Engineer: This site on the preprotein translocase subunit SecD, from Pseudomonadota, mixes leucines and valines with charged side chains. How does a binder cover the greasy parts without stranding a charge away from water? We start from an 80-residue minibinder.

Target: MRAEQLLPDDQDRLDAGDTTIRKGTVGAFLINARVLTDPHASTDERARAEADVLDALPALRALGLFDVLDVRDRALRAWLDAH

Starting binder: SEERQFKKFLILKEFISYYAKSGDEEVLRLFFPEDLVREIVEIAEKYPGPEAKDLAAAVYVSKMEGISPEEVLEIVRKLQ

Analyst: Each mutant is built on the best design so far and compared with it. All the structures and outcomes here come from computed predictions, with no measured affinity behind them.

Engineer: What does D24E do, in a loop of the binder?

Analyst: It comes out about level in the prediction and is not kept. Binder D24 rests against target R34 and forms a salt bridge with it. Glutamate keeps the bridge but not the packing, so the longer acid seems to add nothing.

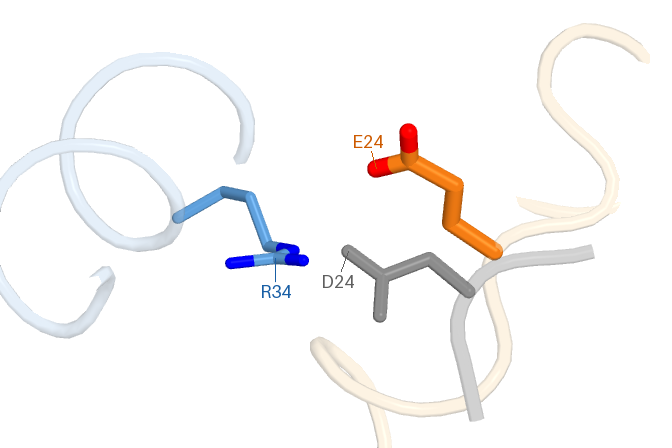
D24E beside target R34, with the old side chain gray, the new one orange and the target blue. Here and below, any dashes link polar atoms that lie close in one sampled model; some don't hold up in repeat predictions, and the text doesn't count them.

Engineer: And L10K/F31R, in helices 1 and 2?

Analyst: That mutant falls far behind, with no reliable placement on the target. Binder L10 has no steady contact, but F31 nestles among target F29, L30, L69 and V71. A charge in that hydrophobic patch is the likely problem, though L10K may contribute.

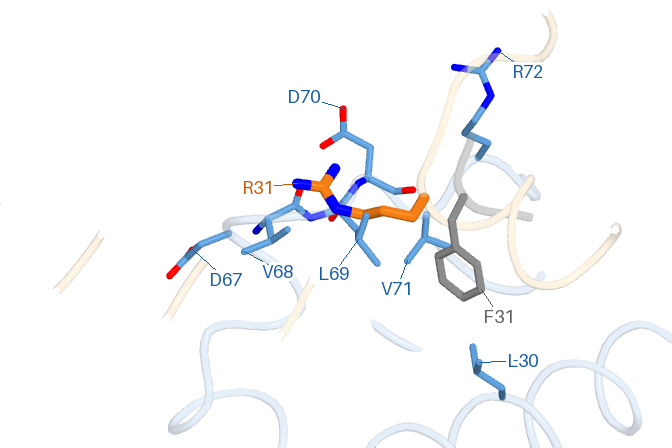
F31R laid onto the earlier pose, with target L30 and D67 through R72.

Engineer: How about K7W/V27Y, in the same helices?

Analyst: The prediction puts it behind. Binder K7 only grazes target A62 and L63, whereas tryptophan lies against A16 and I21. Tyrosine keeps the valine's contacts with target L30 and R34 and adds a hydrogen bond to the L30 backbone. However, the pose shifts, and contacts elsewhere with target L65, R72 and D73 are lost. Either ring may be finding room at the expense of the wider fit.

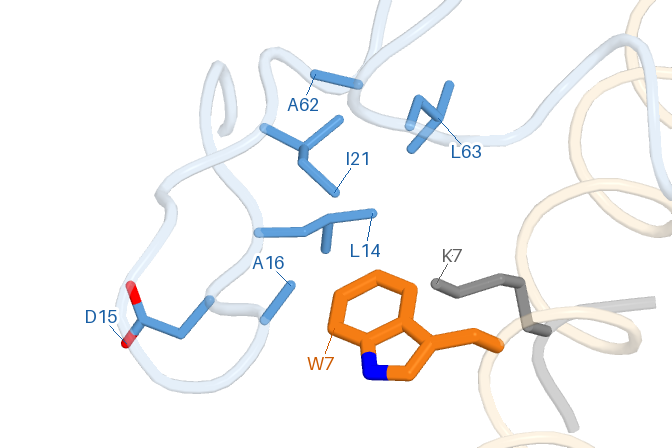
K7W with target L14, A16, I21, A62 and L63.

Engineer: What happens with F31L?

Analyst: It comes out behind. Leucine still reaches target L69 and V71 but no longer F29 or L30, and the binder's nearby L30 and P33 also lose contacts. Being hydrophobic appears insufficient here without the reach of the ring.

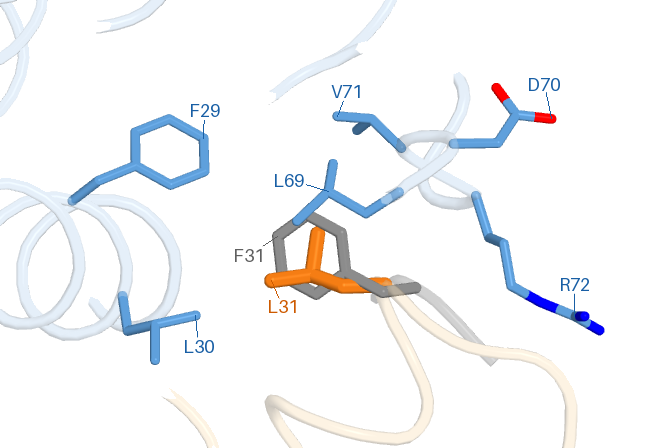
F31L among target F29, L30, L69 and V71.

Engineer: What about K7Y?

Analyst: The result is roughly a tie. Tyrosine meets target A16, T19, I21 and L63 and hydrogen-bonds to the L63 backbone. Meanwhile binder I11 and F15 lose target L65, and F15 also loses target V26, so the gains and losses may cancel.

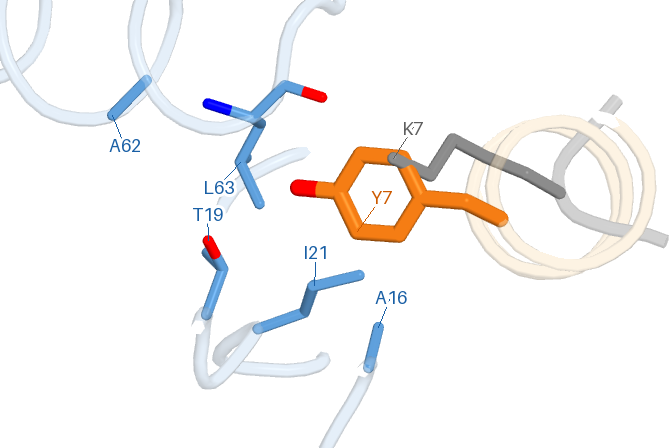
K7Y with target A16, T19, I21, A62 and L63.

Engineer: How does F31D/M64F fare, pairing helix 2 with helix 4?

Analyst: It lands far behind, and the prediction settles on no dependable pose. Binder M64 only brushes target V68, so the stronger suspect is the short acid replacing the ring between target F29, L30, L69 and V71. That fits the arginine and leucine results, although this pair does not isolate it.

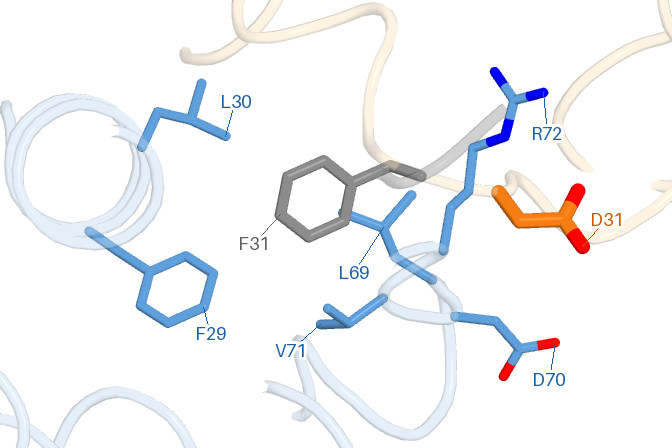
F31D with target F29, L30, L69 and V71.

Engineer: And E3W/P33W, in helix 1 and the loop after helix 2?

Analyst: That comes out about even. Binder E3 has no steady partner, while W3 touches target G17. Binder W33 leans on target R72 as the proline does. A backbone hydrogen bond appears between binder L30 and target D73, but binder I11 loses target V68. The added bulk brings no evident benefit.

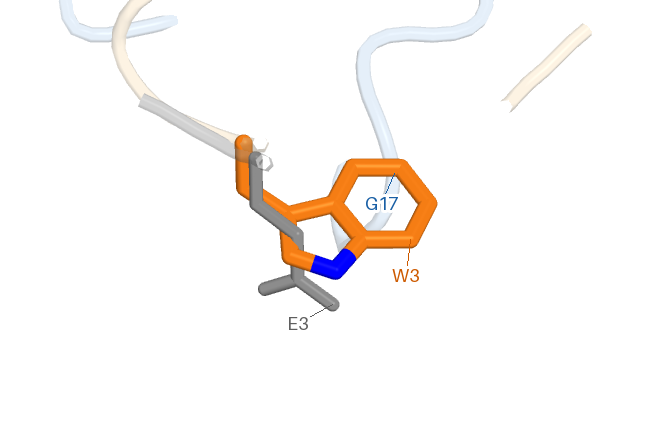
E3W near target G17, with the old binder laid onto the new pose.

Engineer: What does E3Y do?

Analyst: It finishes level too. Tyrosine lies along target A16, G17 and D18, hydrogen-bonding to D18 and to the backbones of A16 and D18, while binder L30 loses target D73. Such bonds may do little more than replace bonds to water.

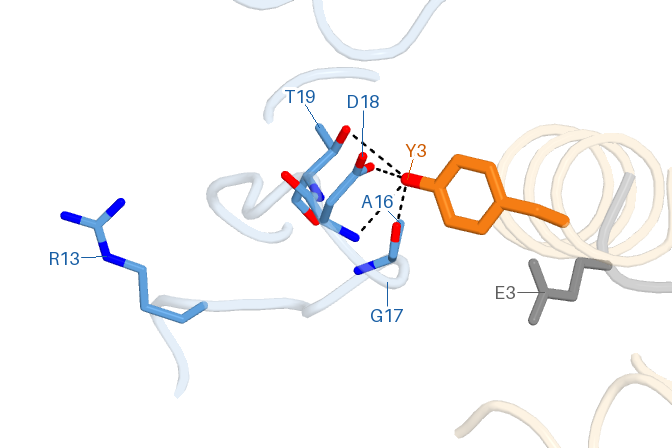
E3Y beside target A16, G17 and D18.

Engineer: What about K8L/E14G, both in helix 1?

Analyst: The prediction hardly moves. Leucine keeps the lysine's contact with target V68, while glycine gives up most of the glutamate's contact with target V26. The pose shifts, bringing binder F6 to target L14 and binder K7 to target A62 and L63, which may compensate.

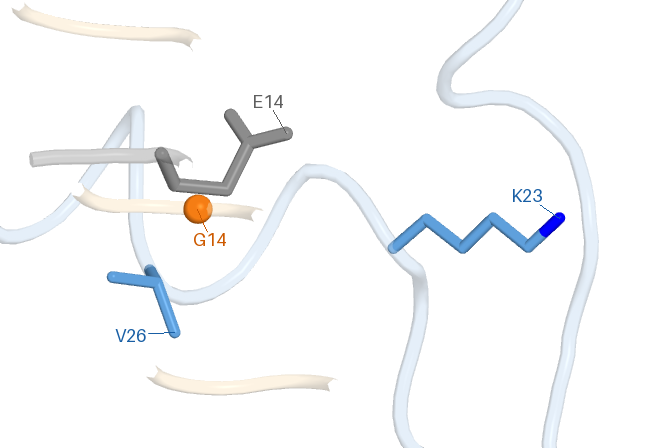
E14G near target K23 and V26.

Engineer: And Q5E, in that same helix?

Analyst: It comes out neither ahead nor behind. Neither glutamine nor glutamate makes steady contact with the target, so the added charge seems to have little to act on.

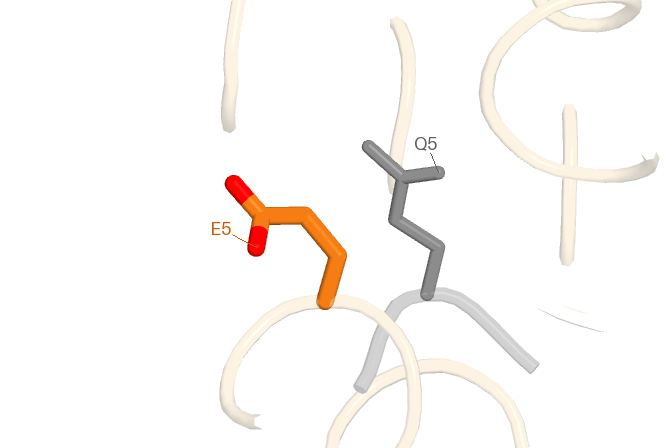
Q5E, with no target residue close enough to draw.

Engineer: How does I11T/L12N do, further along helix 1?

Analyst: It drops far behind, with no trustworthy pose, so the starting binder remains the best design so far. Binder I11 sits against target L63, L65 and V68, and binder L12 skims target L69. Making both polar probably spoils the helix's hydrophobic face, though their shares cannot be separated.

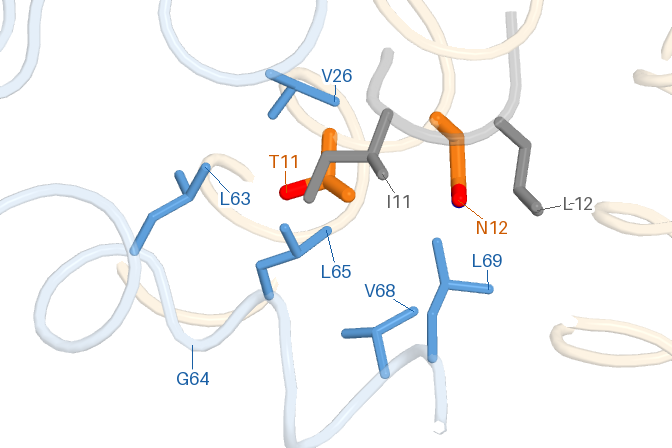
I11T/L12N with target V26, L63, L65, V68 and L69.

Engineer: What about V27I/Y60I, in helices 2 and 4?

Analyst: This mutant comes out far ahead in the prediction and becomes the best design so far, with both mutations carried forward. Binder I27 touches target L30 and R34 just as valine does, and position 60 has no steady target contact before or after. Binder I11 even loses target V68, and binder F15 loses target L65, so the contacts do not explain the gain. A snugger fit at 27 or altered packing within the binder at 60 is possible, but neither mutation can be credited alone.

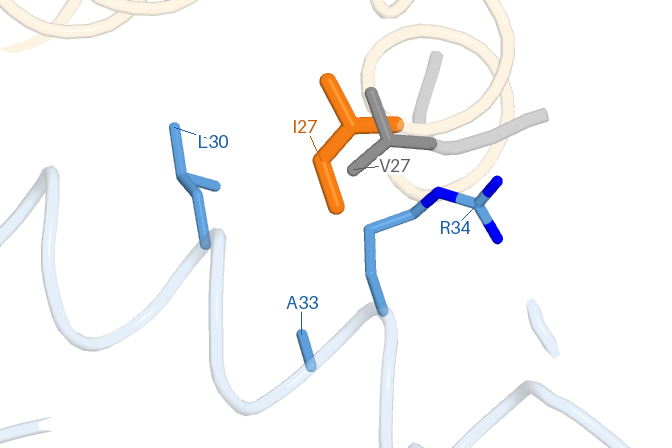
V27I beside target L30, A33 and R34.

Engineer: On that background, what does I11M do?

Analyst: It falls behind. Methionine keeps the isoleucine's contacts with target L63 and L65 and adds V68, while binder F15 regains target L65. Contacts alone do not account for the loss. Perhaps the stiffer, branched isoleucine suits this surface better than a flexible chain.

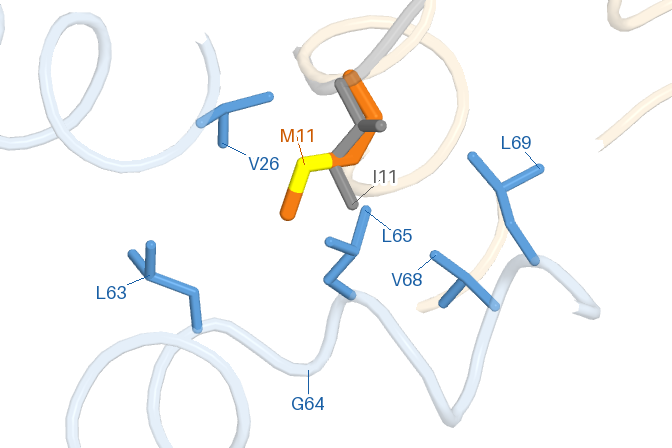
I11M among target V26, L63, L65, V68 and L69.

Engineer: And K8F/R29E, in helices 1 and 2?

Analyst: That pair also comes out behind. Phenylalanine extends the lysine's contact with target V68 to L69, and binder position 29 only grazes target R72 with either charge. Binder E26 gains a salt bridge to target R34, and binder F15 recovers target L65. These changes look favorable, so the cause is unclear.

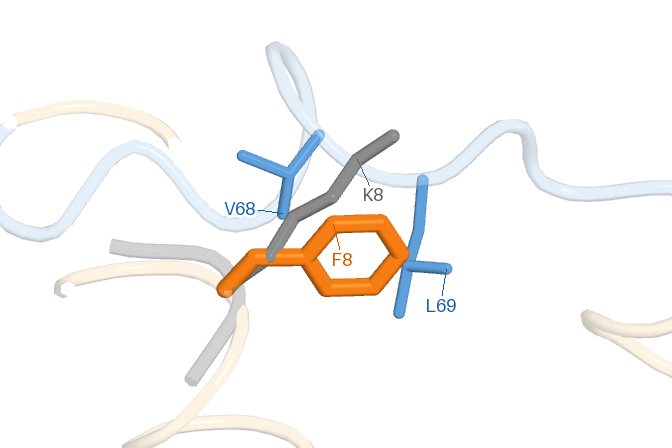
K8F beside target V68 and L69.

Engineer: What happens with E14M/D24W?

Analyst: The prediction places it far behind. Methionine reaches beyond target V26 to L14, I21, R22 and K23. Tryptophan still touches target R34 but cannot form the aspartate's salt bridge. Among other rearrangements, binder F15 loses target V26, and binder R4 loses a hydrogen bond to the target D67 backbone. Since D24E keeps the bridge and stays level, the missing acid is a plausible cause, though E14M is not ruled out.

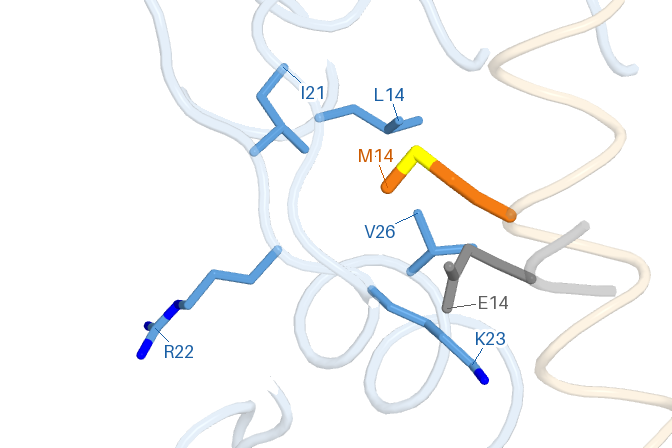
E14M with target L14, I21, R22, K23 and V26.

Engineer: How about F32W, in the loop after helix 2?

Analyst: It is about level with the best design so far. Either ring rests on target L69. Binder K7 gains target L63, binder I11 trades target L65 for V68, and binder R4 and F15 lose contacts. The larger ring seems merely tolerated.

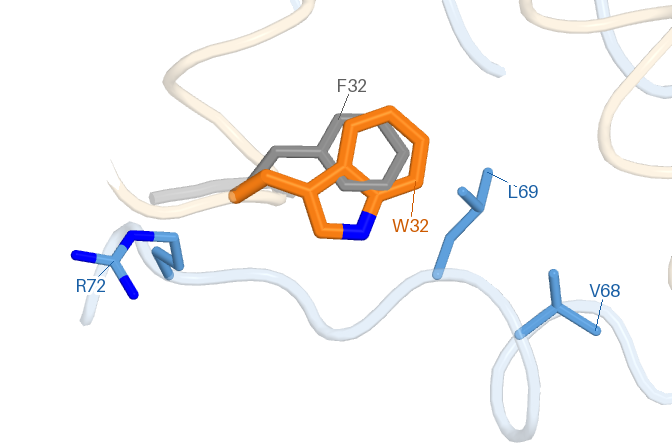
F32W near target V68, L69 and R72.

Engineer: What does Q5E do with V27I/Y60I in place?

Analyst: Again it roughly ties and is not kept. Binder position 5 has no steady target contact either way, and a new contact between binder F6 and target A16 makes no evident difference.

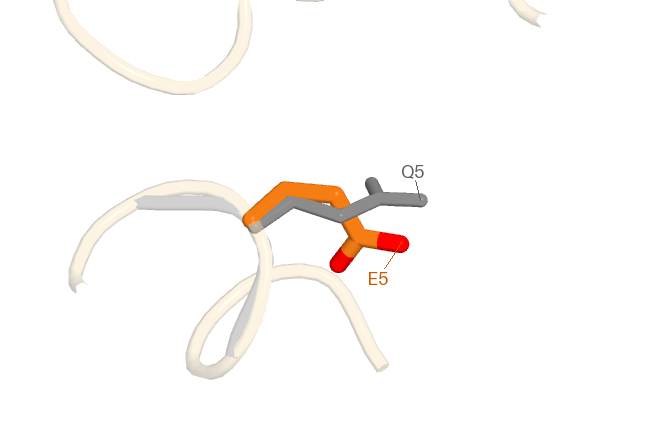
Q5E, with no target residue within drawing range.

Engineer: And D54R, in helix 4?

Analyst: It comes out ahead in the prediction and is kept. Neither aspartate nor arginine steadily touches the target. Elsewhere, binder K7 gains target L63 and a hydrogen bond to the A62 backbone, and binder I11 regains target V68. Binder R4 loses its bond to target D67, and binder F15 loses target V26 and L30. The charge reversal may act indirectly, through the fold or longer-range electrostatics, but the contacts do not settle it.

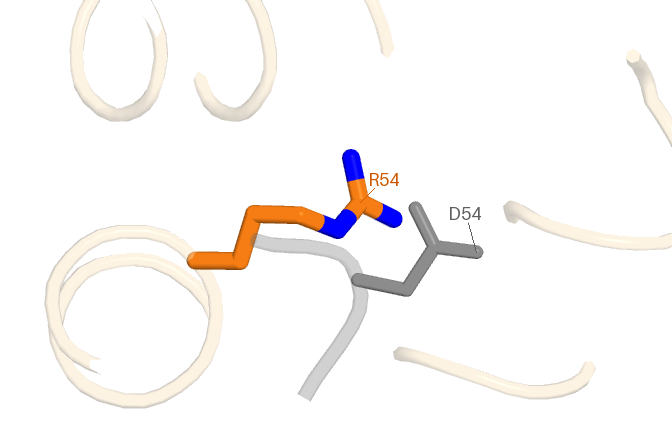
D54R, with the old binder laid onto the new pose and no target residue close enough to draw.

Engineer: Which design is best overall?

Analyst: The one carrying V27I/D54R/Y60I, which comes out far ahead of the start and has a confidently predicted interface.

Final binder: SEERQFKKFLILKEFISYYAKSGDEEILRLFFPEDLVREIVEIAEKYPGPEAKRLAAAVIVSKMEGISPEEVLEIVRKLQ

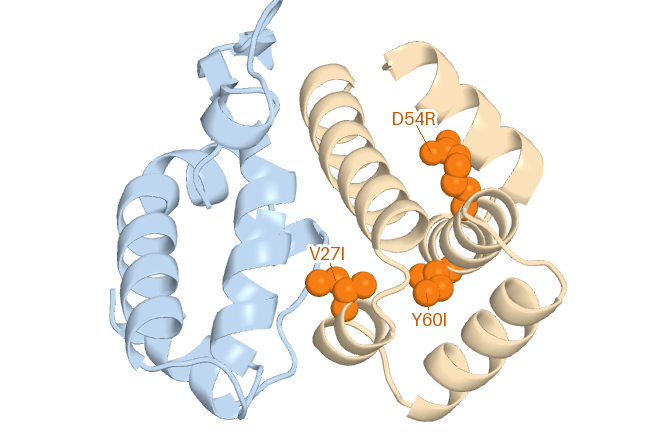
The final complex, with the target pale blue, the binder pale orange and the V27I/D54R/Y60I side chains as orange spheres.

Engineer: So what does this target want from a binder?

Analyst: The predictions favor a hydrophobic face of well-fitted shapes. Binder position 31 suits phenylalanine, spanning target L30, L69 and V71, and position 11 suits isoleucine, against target L63, L65 and V68. Binder F15 and Y18 extend that face over target L69, L30 and I31, though no mutant tests them. Beside target R34, the favored arrangement is an acid at binder position 24 and isoleucine at 27, the latter supported only together with I60. Away from the interface, arginine is favored over aspartate at binder position 54.

The predictions argue against a smaller or charged residue at binder position 31, methionine at 11, polar residues at 11 and 12 together, and probably removing the acid at 24. Aromatic additions at 3, 7 and 8 create new contacts, yet none of those mutants comes out ahead, so avoid adding bulk merely to touch more of the target.